Interviewer: The target is the chi subunit of DNA polymerase III from Betaproteobacteria, part of the machinery that copies bacterial DNA.

Its sequence is: MTRIDFYTHVADKVPVALQLTCKAWAQGLPVWLRVPDEVMAQQLDQRLWTHPQAEFVPHCRSDHALAAETPIVIDALEMEPRSHRVLINLRSDPPLYFARFERLAEIVSQIDQDAAQARERFRFYRQRGFEVQAHNLANHRF

The starting minibinder, 77 residues long, is: MSEEELKKRKEELRERLDQFLEWWKGIVKEKKEAGDEKRLNEIAEYFVDFYKERGKKKGMEEVFDELLEKMEKIANQ

Where do they meet?

Designer: Mostly on target loops. The site includes the aromatic Trp25, Trp49 and Phe56, the nonpolar Pro58, Leu66 and Pro71, and the acidic Glu55 and Glu69. All three binder helices reach it. Every structure here is a computed model, and every outcome a prediction rather than a measurement.

Interviewer: What happens with L67F, in the binder's third helix?

Designer: It is predicted to be tolerated. Leu67 rests against target Phe56, whereas the phenylalanine finds no lasting partner. Elsewhere, binder Trp23 gains contacts with target Pro30 and the Glu69 backbone, which may offset the loss. The starting design remains the incumbent.

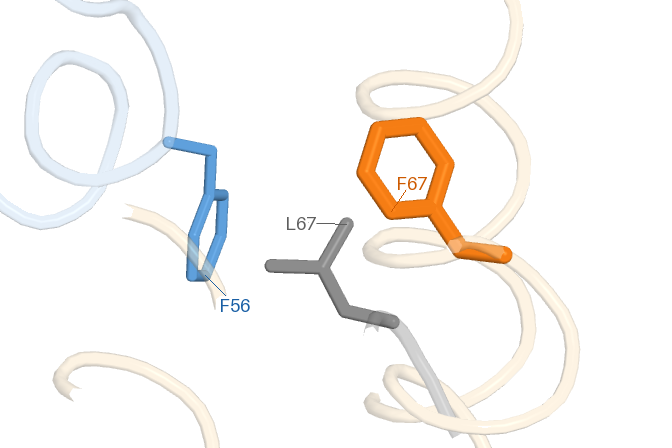
L67F beside target Phe56, with the old side chain gray, the new one orange and target residues blue. These views use one predicted model apiece and draw its polar contacts as dashes; some don't hold up in repeat predictions, and the text doesn't count them.

Interviewer: And R54Y, in the second helix?

Designer: Predicted binding is about the same, so the incumbent stays. Arg54 forms a salt bridge with target Glu55 and hydrogen bonds to the backbone of target Trp49 and Thr50. Tyrosine keeps the Thr50 bond and hydrogen bonds to Glu55. Binder Arg9 and Arg16 now pair with that acid, perhaps compensating.

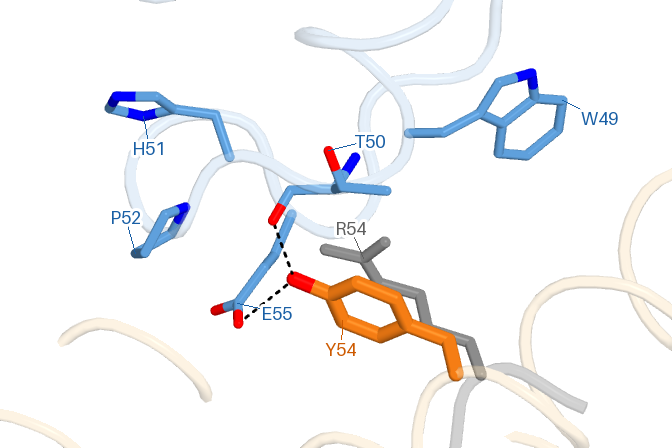
R54Y with target Trp49, Thr50 and Glu55.

Interviewer: How does Q19I/Y51E fare, across the first two helices?

Designer: It is predicted to be severely damaging, and is not kept. Ile19 still touches target Trp25 but lacks glutamine's hydrogen bond to its backbone. Tyr51 lies against target Trp49 and Phe56, while Glu51 makes no stable contact, and the binder shifts. Putting a charge beside those rings is a plausible cause, though this design cannot separate the edits.

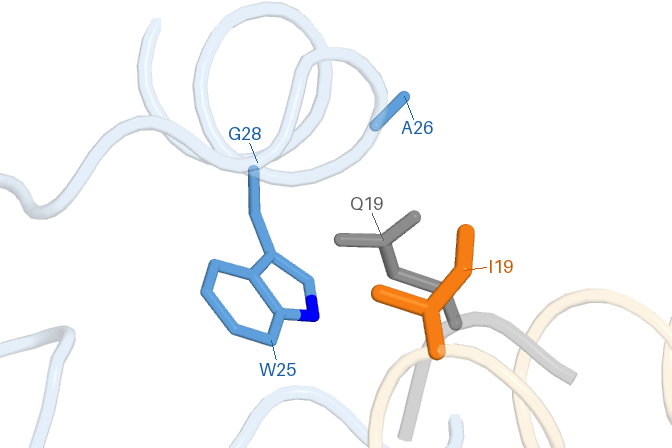
Q19I with target Trp25, Ala26 and Gly28.

Interviewer: What about F64V, in the third helix?

Designer: Predicted binding is much stronger, and this becomes the incumbent. Phe64 presses against target Glu55 and Phe56, while valine only grazes Phe56. Along the first helix, some contacts with those two residues disappear, but binder Gln19 reaches target Gly28, and Trp23 gains target Pro30 and a hydrogen bond to the Glu69 backbone. My inference is that the bulky ring keeps the binder from settling well.

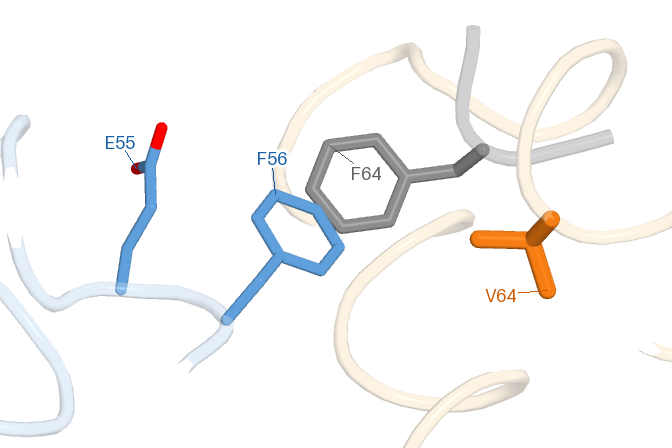
F64V beside target Glu55 and Phe56.

Interviewer: On that background, what does Q19I/K58S do?

Designer: The pair is predicted to be advantageous, and both edits carry forward. Gln19 touches target Trp25 and Gly28; isoleucine covers Trp25 and Ala26, a suitably nonpolar patch. In the second helix, Ser58 keeps lysine's contact with target Phe56 but gives up its salt bridge to Glu55, which binder Arg54 takes over. Either edit, or both, could supply the gain.

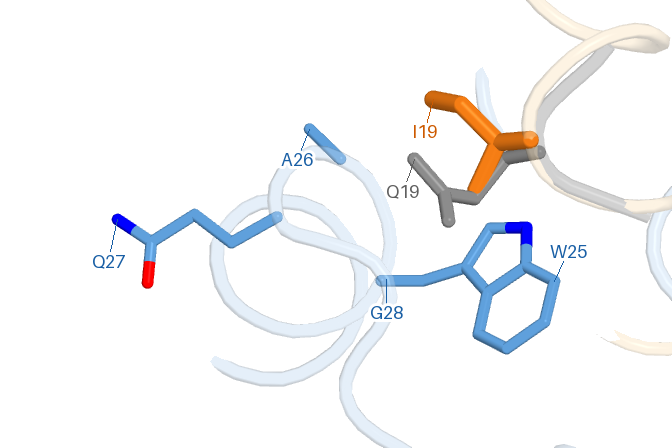
Q19I with target Trp25, Ala26, Gln27 and Gly28.

Interviewer: What is the result for I19G/F50Y?

Designer: Predicted binding is weaker, so the incumbent stands. Glycine loses most of isoleucine's contact with target Trp25 and Ala26, and generally favors helices less. Phe50, in the second helix, nestles among target Trp49, Phe56, Val57 and Pro58. Tyrosine instead hydrogen bonds to target His59, and the binder moves. Both edits sacrifice nonpolar packing, so both may contribute.

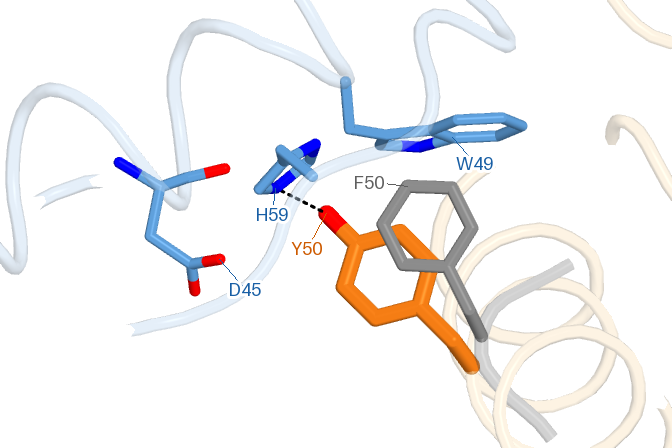
F50Y with target Asp45, Trp49 and His59, the old binder superimposed on the new pose.

Interviewer: And F20M/K31H, both in the first helix?

Designer: They are predicted to be tolerated, without displacing the incumbent. Methionine covers target Pro58 as phenylalanine does. Histidine replaces lysine's salt bridge to target Glu69 with a hydrogen bond. Each keeps its partner through compatible chemistry, which probably explains why little changes.

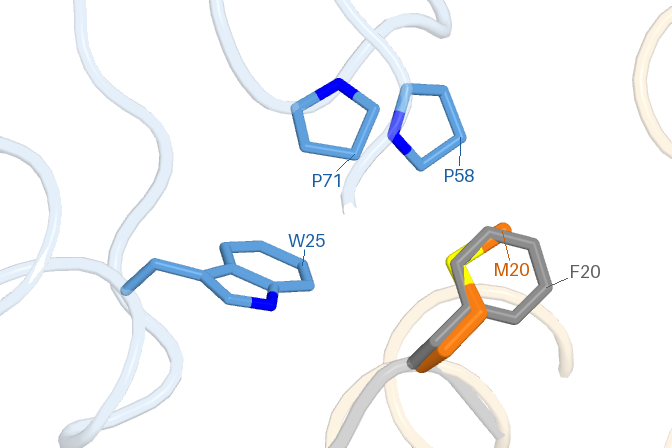
F20M with target Trp25, Pro58 and Pro71.

Interviewer: How about W23Y/Y46F?

Designer: Predicted binding is stronger, making this the new incumbent. In the first helix, Tyr23 matches tryptophan's contacts with target Trp25, Pro30, Glu69 and Pro71, including the hydrogen bond to the Glu69 backbone. In the second, Phe46 stays against target His64 and Leu66 but loses tyrosine's bond to the His59 backbone. Binder Phe20 also reaches target Trp25, possibly because the smaller ring at 23 leaves room. The contacts do not settle which edit helps.

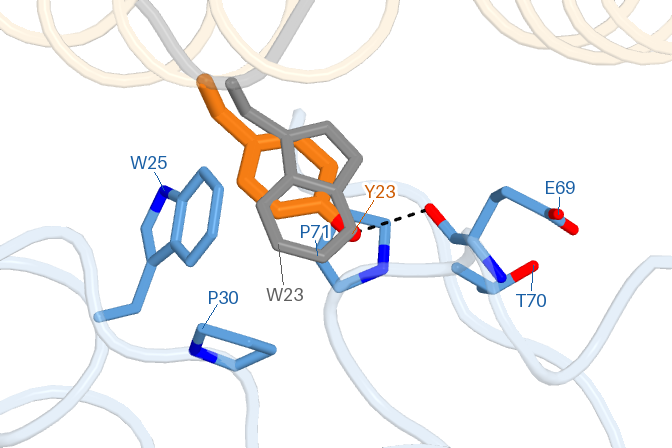
W23Y among target Trp25, Pro30, Glu69 and Pro71.

Interviewer: What comes of F47V/M60Y, in the second and third helices?

Designer: Predicted binding is essentially unchanged, and neither edit is kept. Valine loses Phe47's contacts with target Pro58 and Pro71, and Tyr60 only brushes target Phe56, where methionine sits snugly. Binder Phe20 extends to Pro71, which may make up part of the difference.

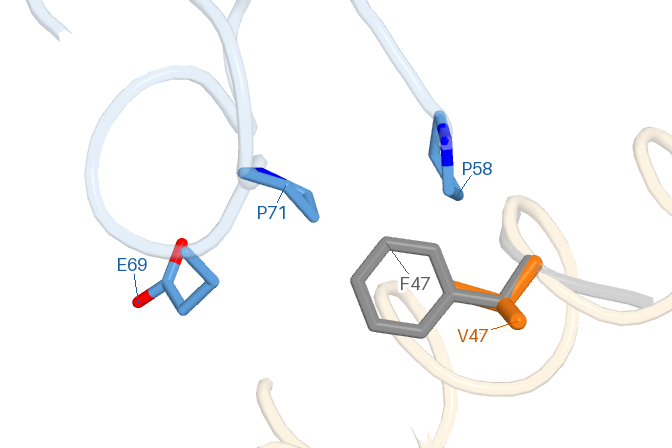
F47V with target Pro58, Glu69 and Pro71.

Interviewer: And Y23W/V64Y?

Designer: Predicted binding is far weaker, so the incumbent holds. Trp23 retains target Trp25 and Pro71 and adds Pro58, but loses Pro30 and Glu69, backbone bond included. Tyr64 lies against target Phe56, which valine hardly reaches, and hydrogen bonds to Glu55. Tryptophan can make the lost contacts when position 64 is valine, so I suspect the returning bulk there, although the edits are not separated.

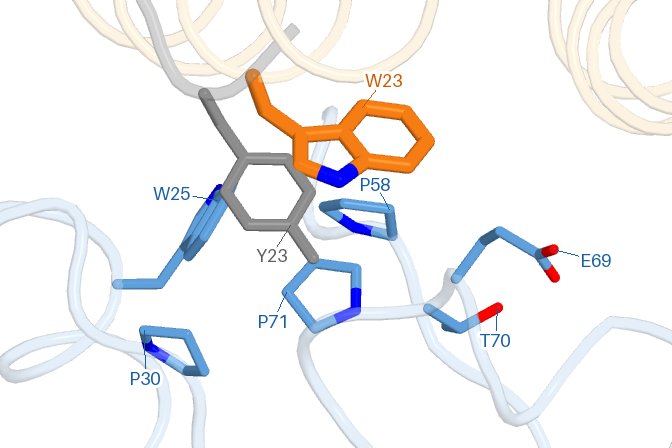
Y23W among target Trp25, Pro30, Pro58, Glu69 and Pro71.

Interviewer: What does I27N/F47R do?

Designer: It is predicted to be damaging, and is set aside. Ile27, in the first helix, leans on target Glu69, while asparagine scarcely meets it. Arg47 keeps target Pro58 and bonds to the Glu69 backbone, but loses Pro71. Since valine at 47 is tolerated with no stable contact, the cost may come from placing a charge in nonpolar surroundings, or from losing Ile27.

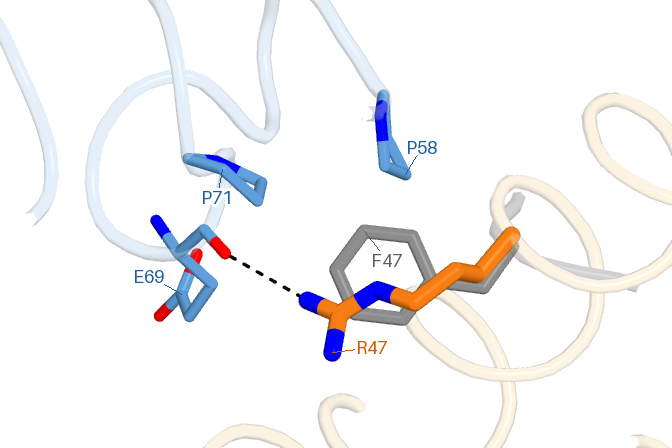
F47R with target Pro58, Glu69 and Pro71.

Interviewer: How does L13F/Y23H compare, in the first helix?

Designer: Its predicted binding is weaker, leaving the incumbent in place. Position 13 touches target Phe56 with either side chain. His23 preserves the hydrogen bond to the target's Glu69 backbone and still meets Trp25 and Pro71, but no longer packs against Pro30 or Glu69. The smaller, more polar ring may cover this patch too poorly, though Phe13 could share responsibility.

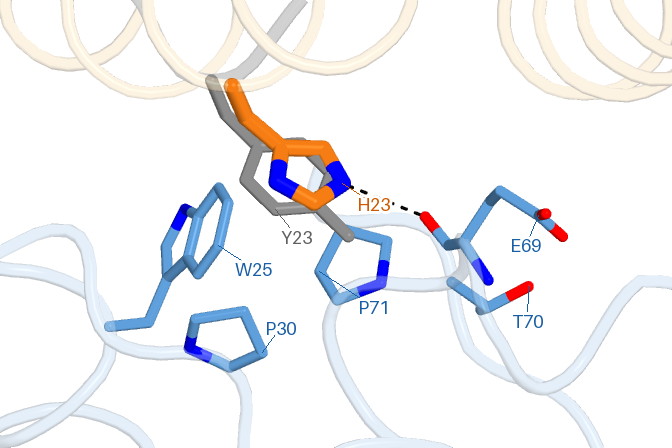
Y23H among target Trp25, Pro30, Glu69 and Pro71.

Interviewer: What about F46V alone?

Designer: It is predicted to be tolerated, and the incumbent keeps Phe46. The ring spans target His64 and Leu66, whereas valine reaches only Leu66. Binder Ile43 picks up contact with Leu66 as binder Arg39 loses it. A smaller nonpolar group appears sufficient here.

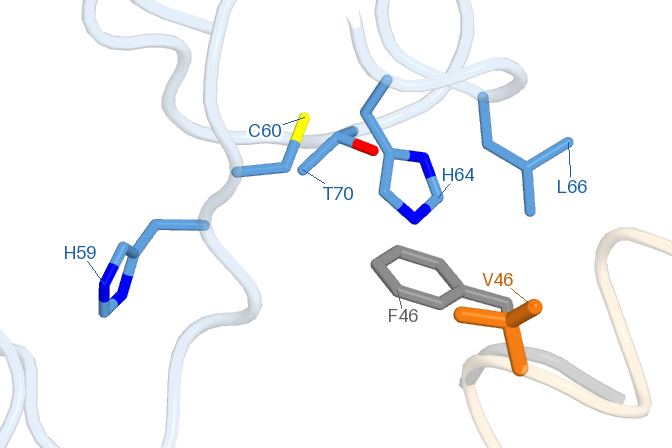
F46V with target His59, His64, Leu66 and Thr70.

Interviewer: And S58V?

Designer: Predicted binding stays level, so serine remains. Both side chains touch target Phe56, and no other contacts change. That suggests the serine hydroxyl is dispensable and another compact residue can serve.

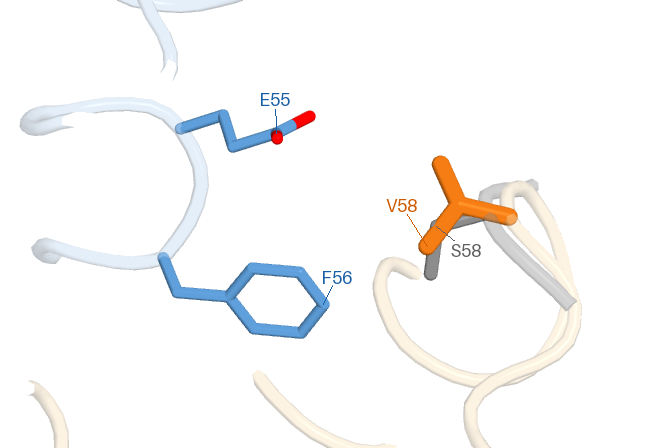
S58V beside target Glu55 and Phe56.

Interviewer: What happens with K10E, in the first helix?

Designer: The charge reversal is predicted to be tolerated, with no change of incumbent. Neither lysine nor glutamate makes a persistent contact with the target, which probably explains the indifference.

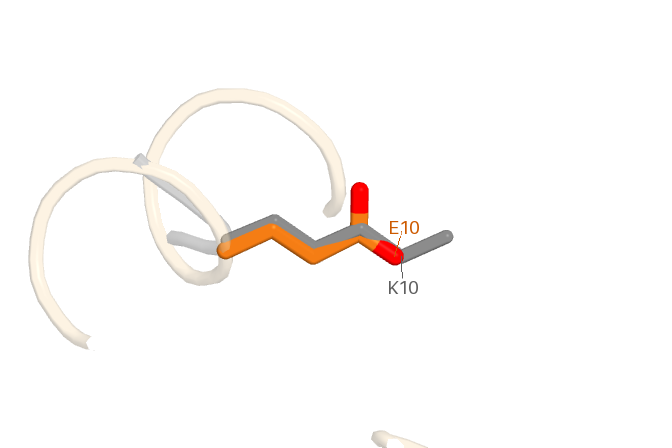
K10E, with no target residue near enough to be drawn.

Interviewer: How does G55F fare, in the second helix?

Designer: It is predicted to be damaging, so glycine stays. Binder Gly55 only skims target Phe56, while phenylalanine presses against both Glu55 and Phe56. Some contacts appear elsewhere, but binder Phe50 and Arg54 lose their hold on Phe56. The added ring seems to displace packing that already suits this loop.

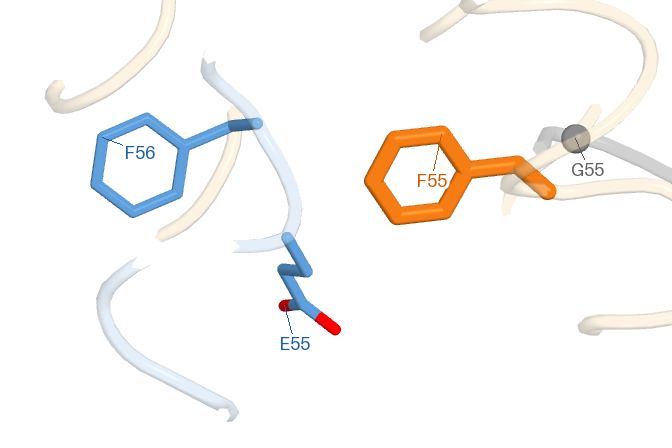
G55F beside target Glu55 and Phe56.

Interviewer: And R16W, in the first helix?

Designer: Predicted binding is about equal, and the edit is not carried forward. Arginine hydrogen bonds to the backbone of target Pro52. Tryptophan bonds to the Gln53 backbone instead and spreads over target Trp25, Ala26, Gln53 and Val57. The contacts do not explain why that wider coverage brings no gain.

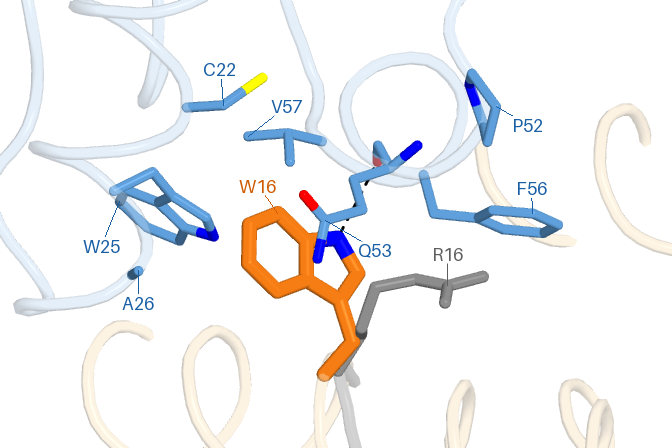
R16W with target Trp25, Ala26, Pro52, Gln53 and Val57.

Interviewer: Which design is best overall?

Designer: The one carrying Q19I/W23Y/Y46F/K58S/F64V. Its predicted binding is much stronger than the starting design's, and its interface is modelled with confidence.

Its sequence is: MSEEELKKRKEELRERLDIFLEYWKGIVKEKKEAGDEKRLNEIAEFFVDFYKERGKKSGMEEVVDELLEKMEKIANQ

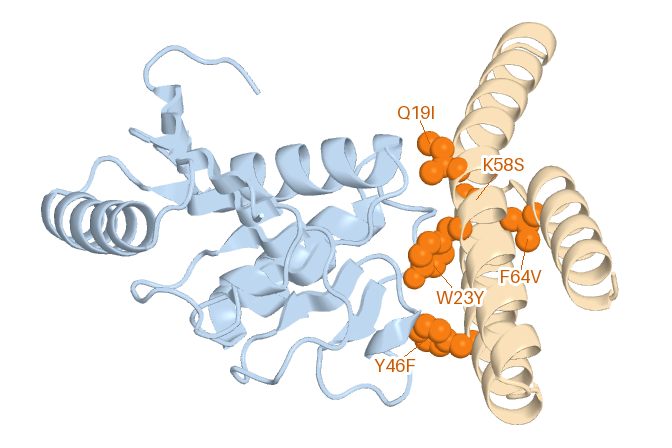
The final complex, with the target pale blue, the binder pale orange and side chains that differ from the start as orange spheres.

Interviewer: So what does this target want from a binder?

Designer: The predictions favor nonpolar coverage of its aromatic residues and prolines. On the first helix, that means isoleucine at 19 against target Trp25 and Ala26, phenylalanine or methionine at 20 over Pro58, and tyrosine at 23, spanning Trp25, Pro30 and Pro71 while bonding to the Glu69 backbone. On the second, binder Phe50 and Tyr51 cover the target's Phe56 to Pro58 stretch, while 46 and 47 accept smaller nonpolar groups. Much of this rests on paired edits.

Around that core, the favored design gives the target's acids positive partners: binder Lys31 and Arg39 for Glu69, and Arg54 for Glu55. Hydrogen-bonding replacements are tolerated at 31 and 54.

The predictions disfavor designs that put charge at 47 or 51, or thin the packing at 19, 23, 27 or 50, though each of those edits comes with another. The clearest lesson, from single edits, is to keep binder positions 55 and 64 small and avoid aromatic rings there, beside the target's Glu55 and Phe56.